Scientist: The target is the bacterial PTS system lactose-specific EIIA component, with this sequence: MNTPTIDTEEISFQIITCAGDALSKMHQALACSKEKQFSEAARFMQEANASLNEGHNSHTRLLVAESEGACASYSTLLAHAQDSLMNALLAHTLFQEFIEIYQQLHGAHDESFNVNAS

The starting minibinder is: SSFFEELLDLADDLPEILAEIPSPVQRLILEALMAGGNISPEKREKLREAAENEYKSPKAKAFVGIFADPEKMAAFLGADKSMQ

Predicted structure:
């Protein structure tokens, strides 16, 4: 049974694309939150997470192939892809926290917004 | 509070801030977030050094500084919970 070959450059571009798509969705989510469109913000964050999962799966496929087939050749493209995915993962975590702060501030505006009490 | 105002100000520039931060530092920040702020003193010192020496942007320095300072990190995580 033949072992499938993995095109490192193709997978690296797929990872970069997934990370970029996720980051684009996160930007849209934050913009929605500033306009009090929290259901849409949550939807964009779910879509961003789906793109990150796709990128993670592609990266995992590459790591498995490397462990099975040889000394993995390092490339600057693969390193960039890995950095792009990590950046997008960090951004997703941070954007989610900031969206939740916006959501609570708008929800708390009627409950504890003391500027009107002055 | 002024801390909430600082957080919101950083949120507007978050994409640009993250672009200034080298990957090793981004990994430390993500690790700190996933651990709820519970990172080793050695890793916290690396974050502190990064906040002081690697960044020219005041916002990027302030952002990394949140995770380098145990009190600011705790306030960041507590701000999210206290607003529920």

Colleague: Each variant's structure and change in binding come from computer prediction, not from measurement.

Scientist: What does F63Y, in the binder's fourth helix, do?

Colleague: It is expected to hurt, so the starting design remains the incumbent. F63 rests against the target's L94, whereas the tyrosine mutant cannot be placed reliably on the target. An added hydroxyl may be unwelcome in a nonpolar spot, but there are no dependable new contacts to check that against.

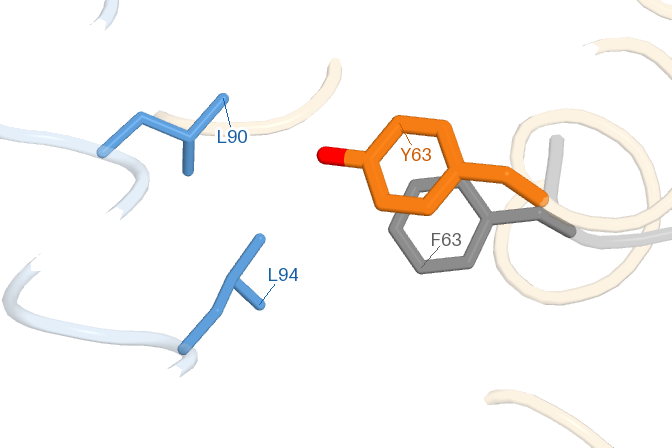
F63Y beside target L90 and L94, with the old side chain gray, the new one orange and target residues blue. The close-ups each come from a single predicted structure, whose polar contacts are dashed; the text follows the consensus of the predictions, so the two can differ.

Scientist: What about L10F, in the binder's first helix?

Colleague: That mutant is a better predicted binder and becomes the incumbent. L10 has no consistent contact with the target, and F10 only grazes its F98. Elsewhere, binder F4 gains target I101, while binder L18 loses target L94. So light a touch hardly explains the gain; the ring may instead adjust how the helix sits.

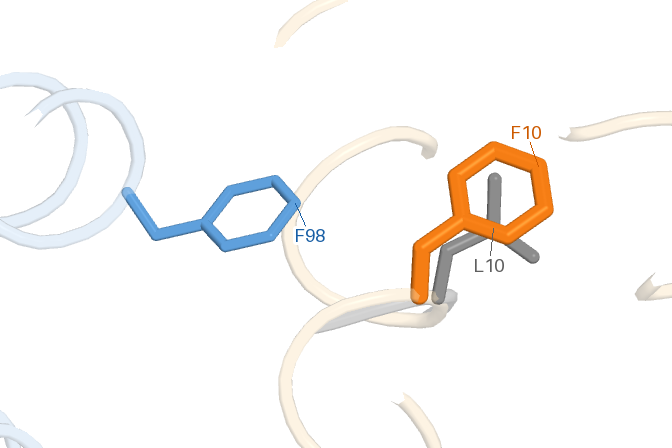
L10F shown with target F98.

Scientist: How does D80S, in the fifth helix, fare?

Colleague: It is expected to help, and is carried forward with L10F. D80 has no stable partner in the incumbent, and in the starting design it lies near the target's acidic E97 and E100. Serine sits against E97 and hydrogen-bonds to it, adding a backbone hydrogen bond to target Q104. Trading a negative charge for a small donor plausibly outweighs binder L7 and L8 losing target I101 and L105, respectively.

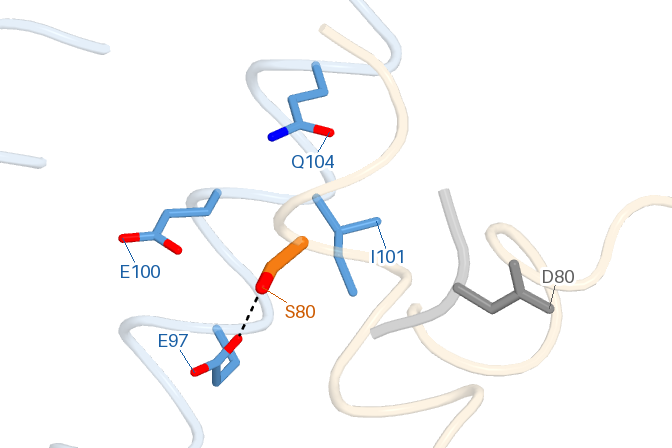
D80S with target E97, E100, I101 and Q104, the old binder overlaid on the new pose.

Scientist: And L14I, back in the first helix?

Colleague: Predicted binding is about the same, so the incumbent keeps leucine. Both side chains nestle against the target's L94, F95 and F98. This hydrophobic patch seems to tolerate different branching when the volume and nonpolar character stay the same.

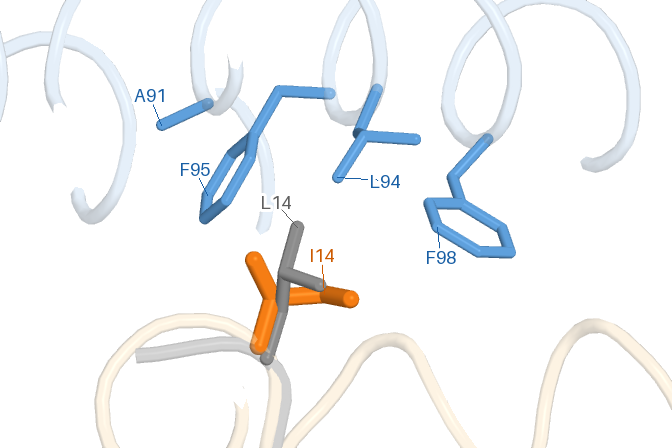
L14I among target A91, L94, F95 and F98.

Scientist: What happens with R27M, in the second helix?

Colleague: It is expected to be a comparable binder, and R27 stays. In the incumbent, arginine only brushes the target's D83 and M86. Methionine settles more fully against M86 and leaves D83, an exchange that apparently matters little.

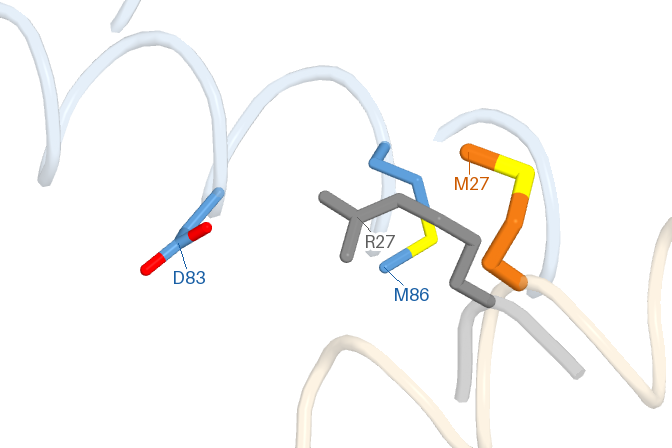
R27M beside target D83 and M86.

Scientist: What does F63V give?

Colleague: A poorer predicted binder, which is set aside. Phenylalanine reaches the target's L94, but the shorter valine makes no lasting contact. Binder F67 now meets L94, apparently without making up the loss. Taken with tyrosine, this suggests that position 63 needs both reach and a wholly nonpolar side chain.

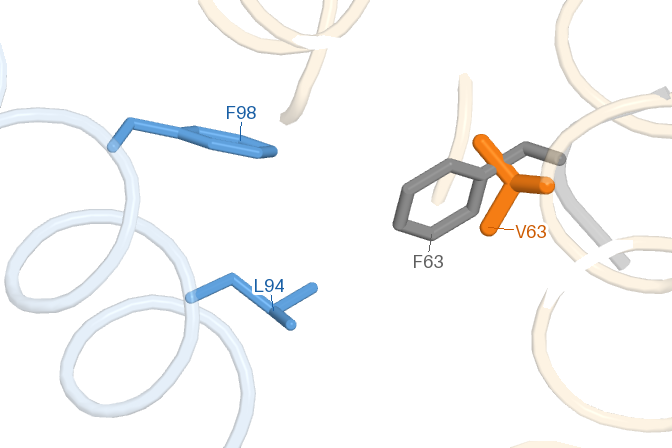
F63V shown with target L94 and F98.

Scientist: And the same substitution in the fifth helix, F76V?

Colleague: This mutant is expected to be a weaker binder, so F76 stays. The ring spans the target's L94, E97 and F98, while valine merely skims E97. Binder L14 also loses target F98, although binder F67 picks up L94. The broad aromatic surface probably covers ground that a small branched side chain cannot.

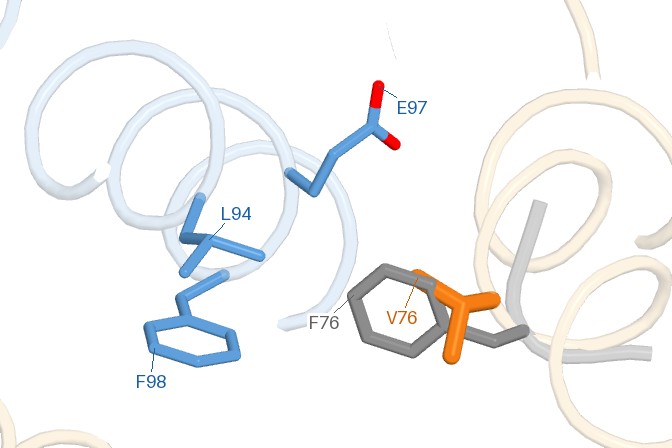
F76V beside target L94, E97 and F98.

Scientist: How does Q26L, in the second helix, turn out?

Colleague: It is expected to hurt a great deal and is dropped. Glutamine lies along the target's M86, N87 and L90 and hydrogen-bonds to N87. Leucine retains M86 and L90 but loses N87 altogether, and binder L18 comes off L90. The amide likely supplies a polar anchor that hydrocarbon cannot replace.

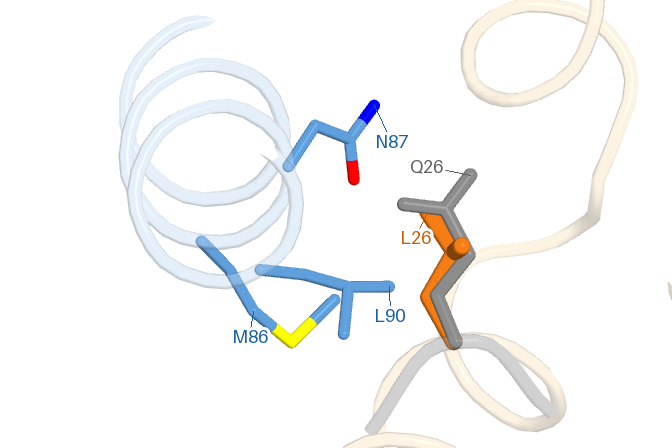
Q26L with target M86, N87 and L90.

Scientist: What comes of L18S, in the first helix?

Colleague: The mutant is a poorer predicted binder, so the incumbent stands. Leucine covers the target's nonpolar L90, A91 and L94. Serine exchanges these for hydrogen bonding to target N87, partly through backbone, and binder L30 gains target T93. The new polar bonds, which must compete with water, seem not to repay the lost hydrophobic packing.

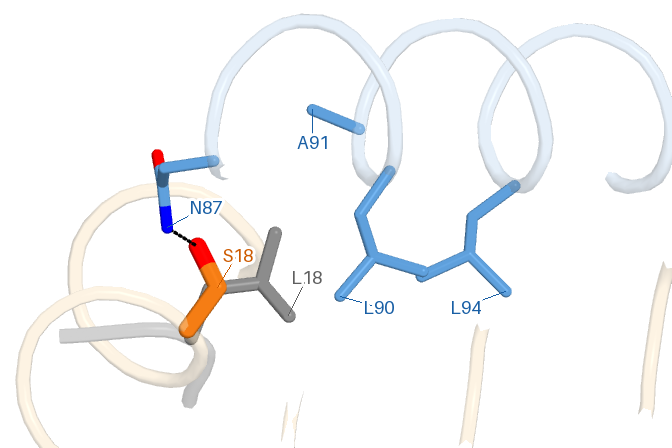
L18S among target N87, L90, A91 and L94.

Scientist: And L8E, earlier in that helix?

Colleague: That is expected to be a much weaker binder and is not kept. Leucine leans on the target's I101 and Y102. Glutamate stays against Y102 and hydrogen-bonds to it, but gives up I101, while binder L7 gains target F98. Putting a charge against this largely nonpolar surface probably costs more than the bond returns.

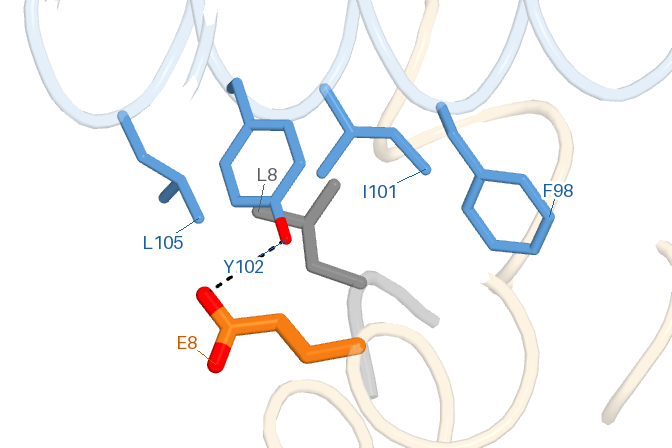
L8E beside target F98, I101, Y102 and L105.

Scientist: What is the prediction for S80M?

Colleague: It is a far poorer predicted binder, so serine stays. S80 hydrogen-bonds to the target's E97 and Q104, but with methionine no trustworthy arrangement of the complex emerges. The longer side chain lacks a hydroxyl for E97 and may crowd the site, though that is inference from chemistry alone.

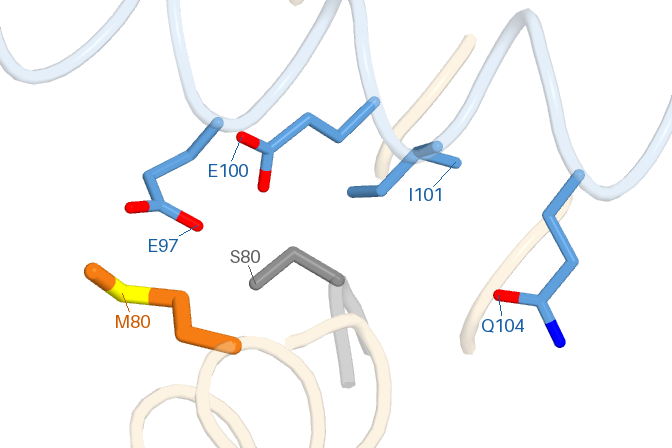
S80M shown with target E97, E100, I101 and Q104.

Scientist: And tyrosine there, S80Y?

Colleague: It is expected to hurt badly and is also discarded. Tyrosine still lies against target E97, but both of serine's hydrogen bonds disappear. Binder L7, L8 and D12 gain contacts, while binder A11, L18 and S23 lose theirs with target L30, L90 and D83, respectively. The ring may hold its hydroxyl too far out and shift the whole binder.

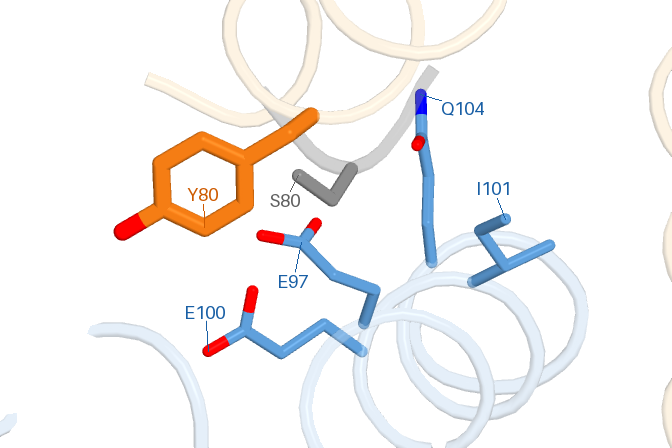
S80Y beside target E97, E100, I101 and Q104.

Scientist: Returning to position 10, what does F10R do?

Colleague: It gives a much poorer predicted binder, and F10 is retained. Phenylalanine's faint contact with target F98 goes, arginine finds no regular partner, and binder L7 moves onto F98. Those changes don't explain so large a drop. With phenylalanine ahead of leucine and arginine far behind phenylalanine, nonpolar bulk here may support the binder's own fold.

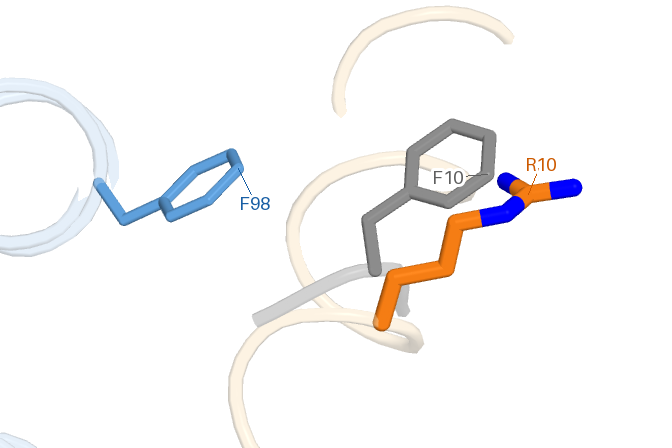
F10R shown with target F98.

Scientist: How about A79W, in the fifth helix?

Colleague: It is expected to be a weaker binder, so alanine remains. A79 touches the target's I101, and tryptophan reaches both I101 and Q104. Binder L8 gains target L105, but binder S23 loses its hydrogen bond to target D83. Despite its added contact, the bulky ring may tilt the binder and disturb the far end of the interface.

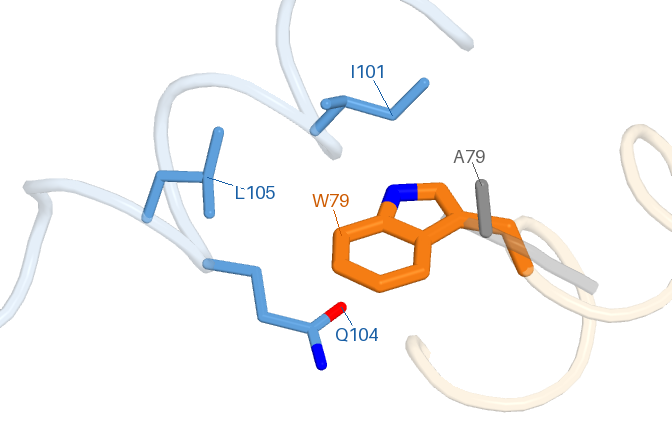
A79W beside target I101, Q104 and L105.

Scientist: What happens with S80H?

Colleague: Histidine is expected to hurt, though less than methionine or tyrosine, and is not adopted. It preserves a hydrogen bond to target E97 but loses serine's snug contact there and the backbone bond to Q104. Binder A11 also leaves target L30. Across these variants, a small, neutral side chain able to donate to E97 seems to fit best.

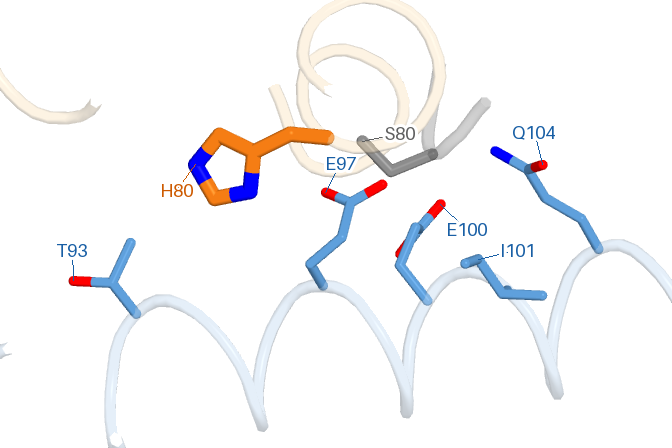
S80H among target T93, E97, E100, I101 and Q104.

Scientist: And methionine at position 26, Q26M?

Colleague: That is a poorer predicted binder, so glutamine stays. Methionine lies on the target's L90 and L94, abandoning M86 and the N87 hydrogen bond. Binder L8 trades target I101 for L105, and binder L14 and L18 lose L94 and L90, respectively. Both nonpolar replacements forfeit N87, which supports the idea that this bond helps position the binder.

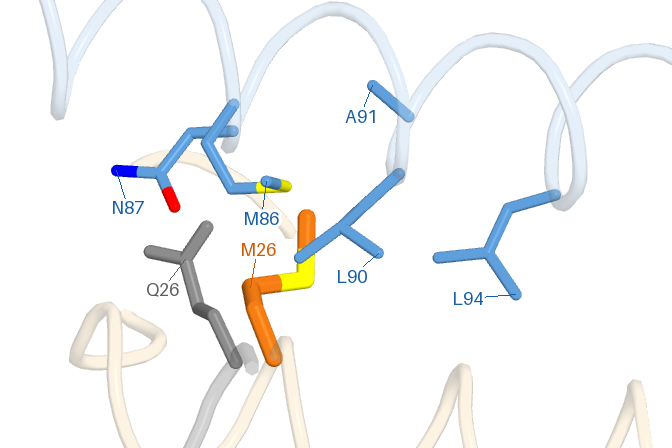
Q26M with target M86, N87, L90, A91 and L94.

Scientist: What does F4M, near the binder's N-terminus, do?

Colleague: It is expected to make little difference, and the incumbent keeps F4. Both residues meet the target's I101, and methionine also reaches L105. Meanwhile, target D83 swaps a hydrogen bond from binder S23 for a salt bridge with binder R27. Either hydrophobic side chain seems adequate here.

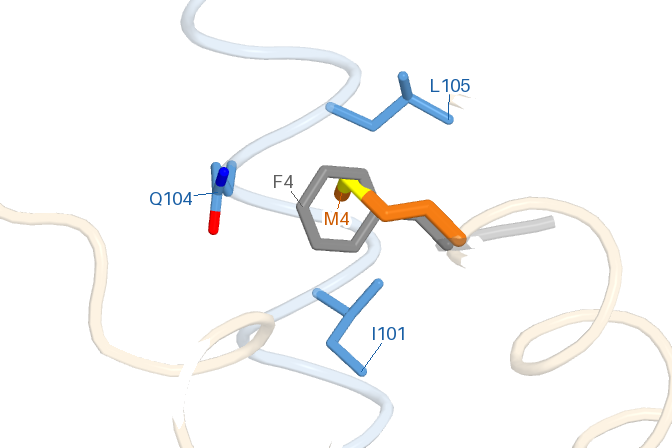
F4M beside target I101, Q104 and L105.

Scientist: How does L14W compare with the incumbent?

Colleague: It is expected to be a far weaker binder and is rejected. Tryptophan keeps leucine's contacts with target L94 and F95 but takes A91 in place of F98. Binder L18 shifts from A91 to target N87, and binder F76 also loses F98. Since isoleucine is tolerated, the likely problem is size, with the large ring displacing its neighbours.

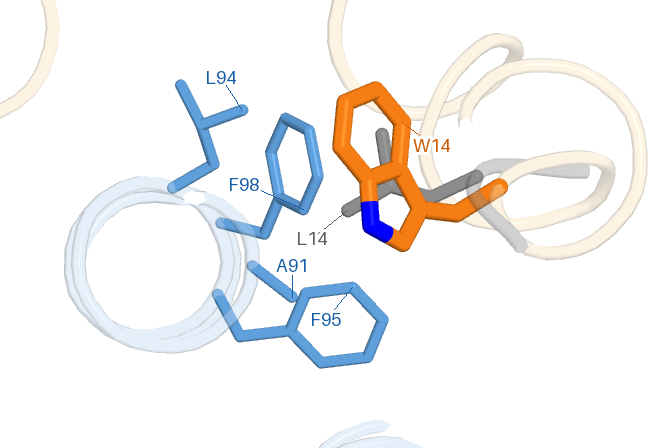
L14W among target A91, L94, F95 and F98.

Scientist: And the adjacent mutation, P15I?

Colleague: This mutant is a better predicted binder and becomes the incumbent. Proline contacts the target's H27 and F95; isoleucine holds both and extends to target L23, while binder L7 regains target I101. Wider hydrophobic coverage is a plausible reason. Replacing proline also restores a backbone NH, which may steady the helix.

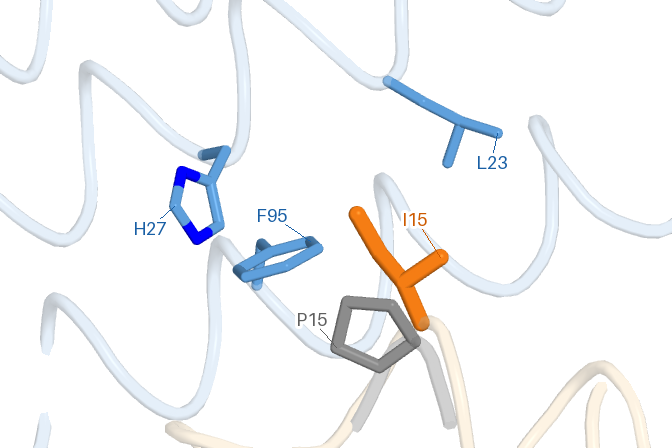
P15I beside target L23, H27 and F95.

Scientist: Which design comes out best overall?

Colleague: The one carrying L10F, P15I and D80S. It is a far better predicted binder than the start, and its interface is modelled with confidence. Its sequence is: SSFFEELLDFADDLIEILAEIPSPVQRLILEALMAGGNISPEKREKLREAAENEYKSPKAKAFVGIFADPEKMAAFLGASKSMQ

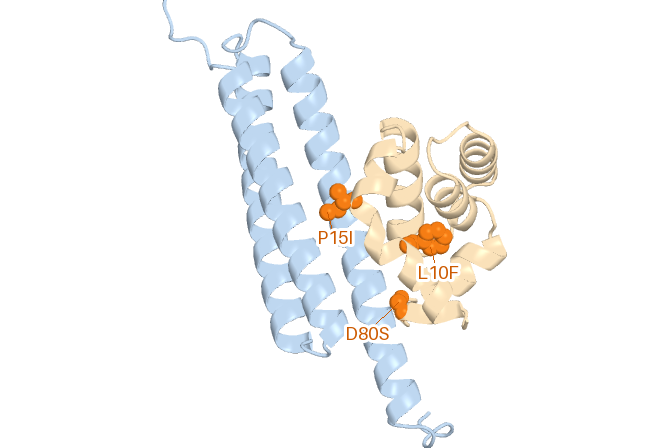
The whole final complex, with the target pale blue, the binder pale orange and side chains that differ from the start as orange spheres.

Scientist: So what does this target want from a binder?

Colleague: The predictions favor well-fitted hydrophobic coverage of the target's helical stripe of L90, L94, F95, F98 and I101. On the binder, that means leucines at 8 and 18, leucine or isoleucine at 14, and phenylalanines at 63 and 76. Isoleucine at 15 extends the coverage to target L23, and phenylalanine is preferred at 10, perhaps indirectly.

They also favor polar anchors on either side: binder Q26 bonding to target N87, and a small, neutral serine at 80 bonding to target E97. Binder positions 4 and 27 look more forgiving, since each accepts methionine.

They argue against an acid at binder position 8 or 80, arginine at 10, a hydroxyl at 18 or 63, nonpolar replacements at 26, shrinking the rings at 63 and 76, and extra bulk at 14, 79 or 80. On this target, a new contact is not expected to help when it costs the packing or hydrogen bonds that anchor the binder.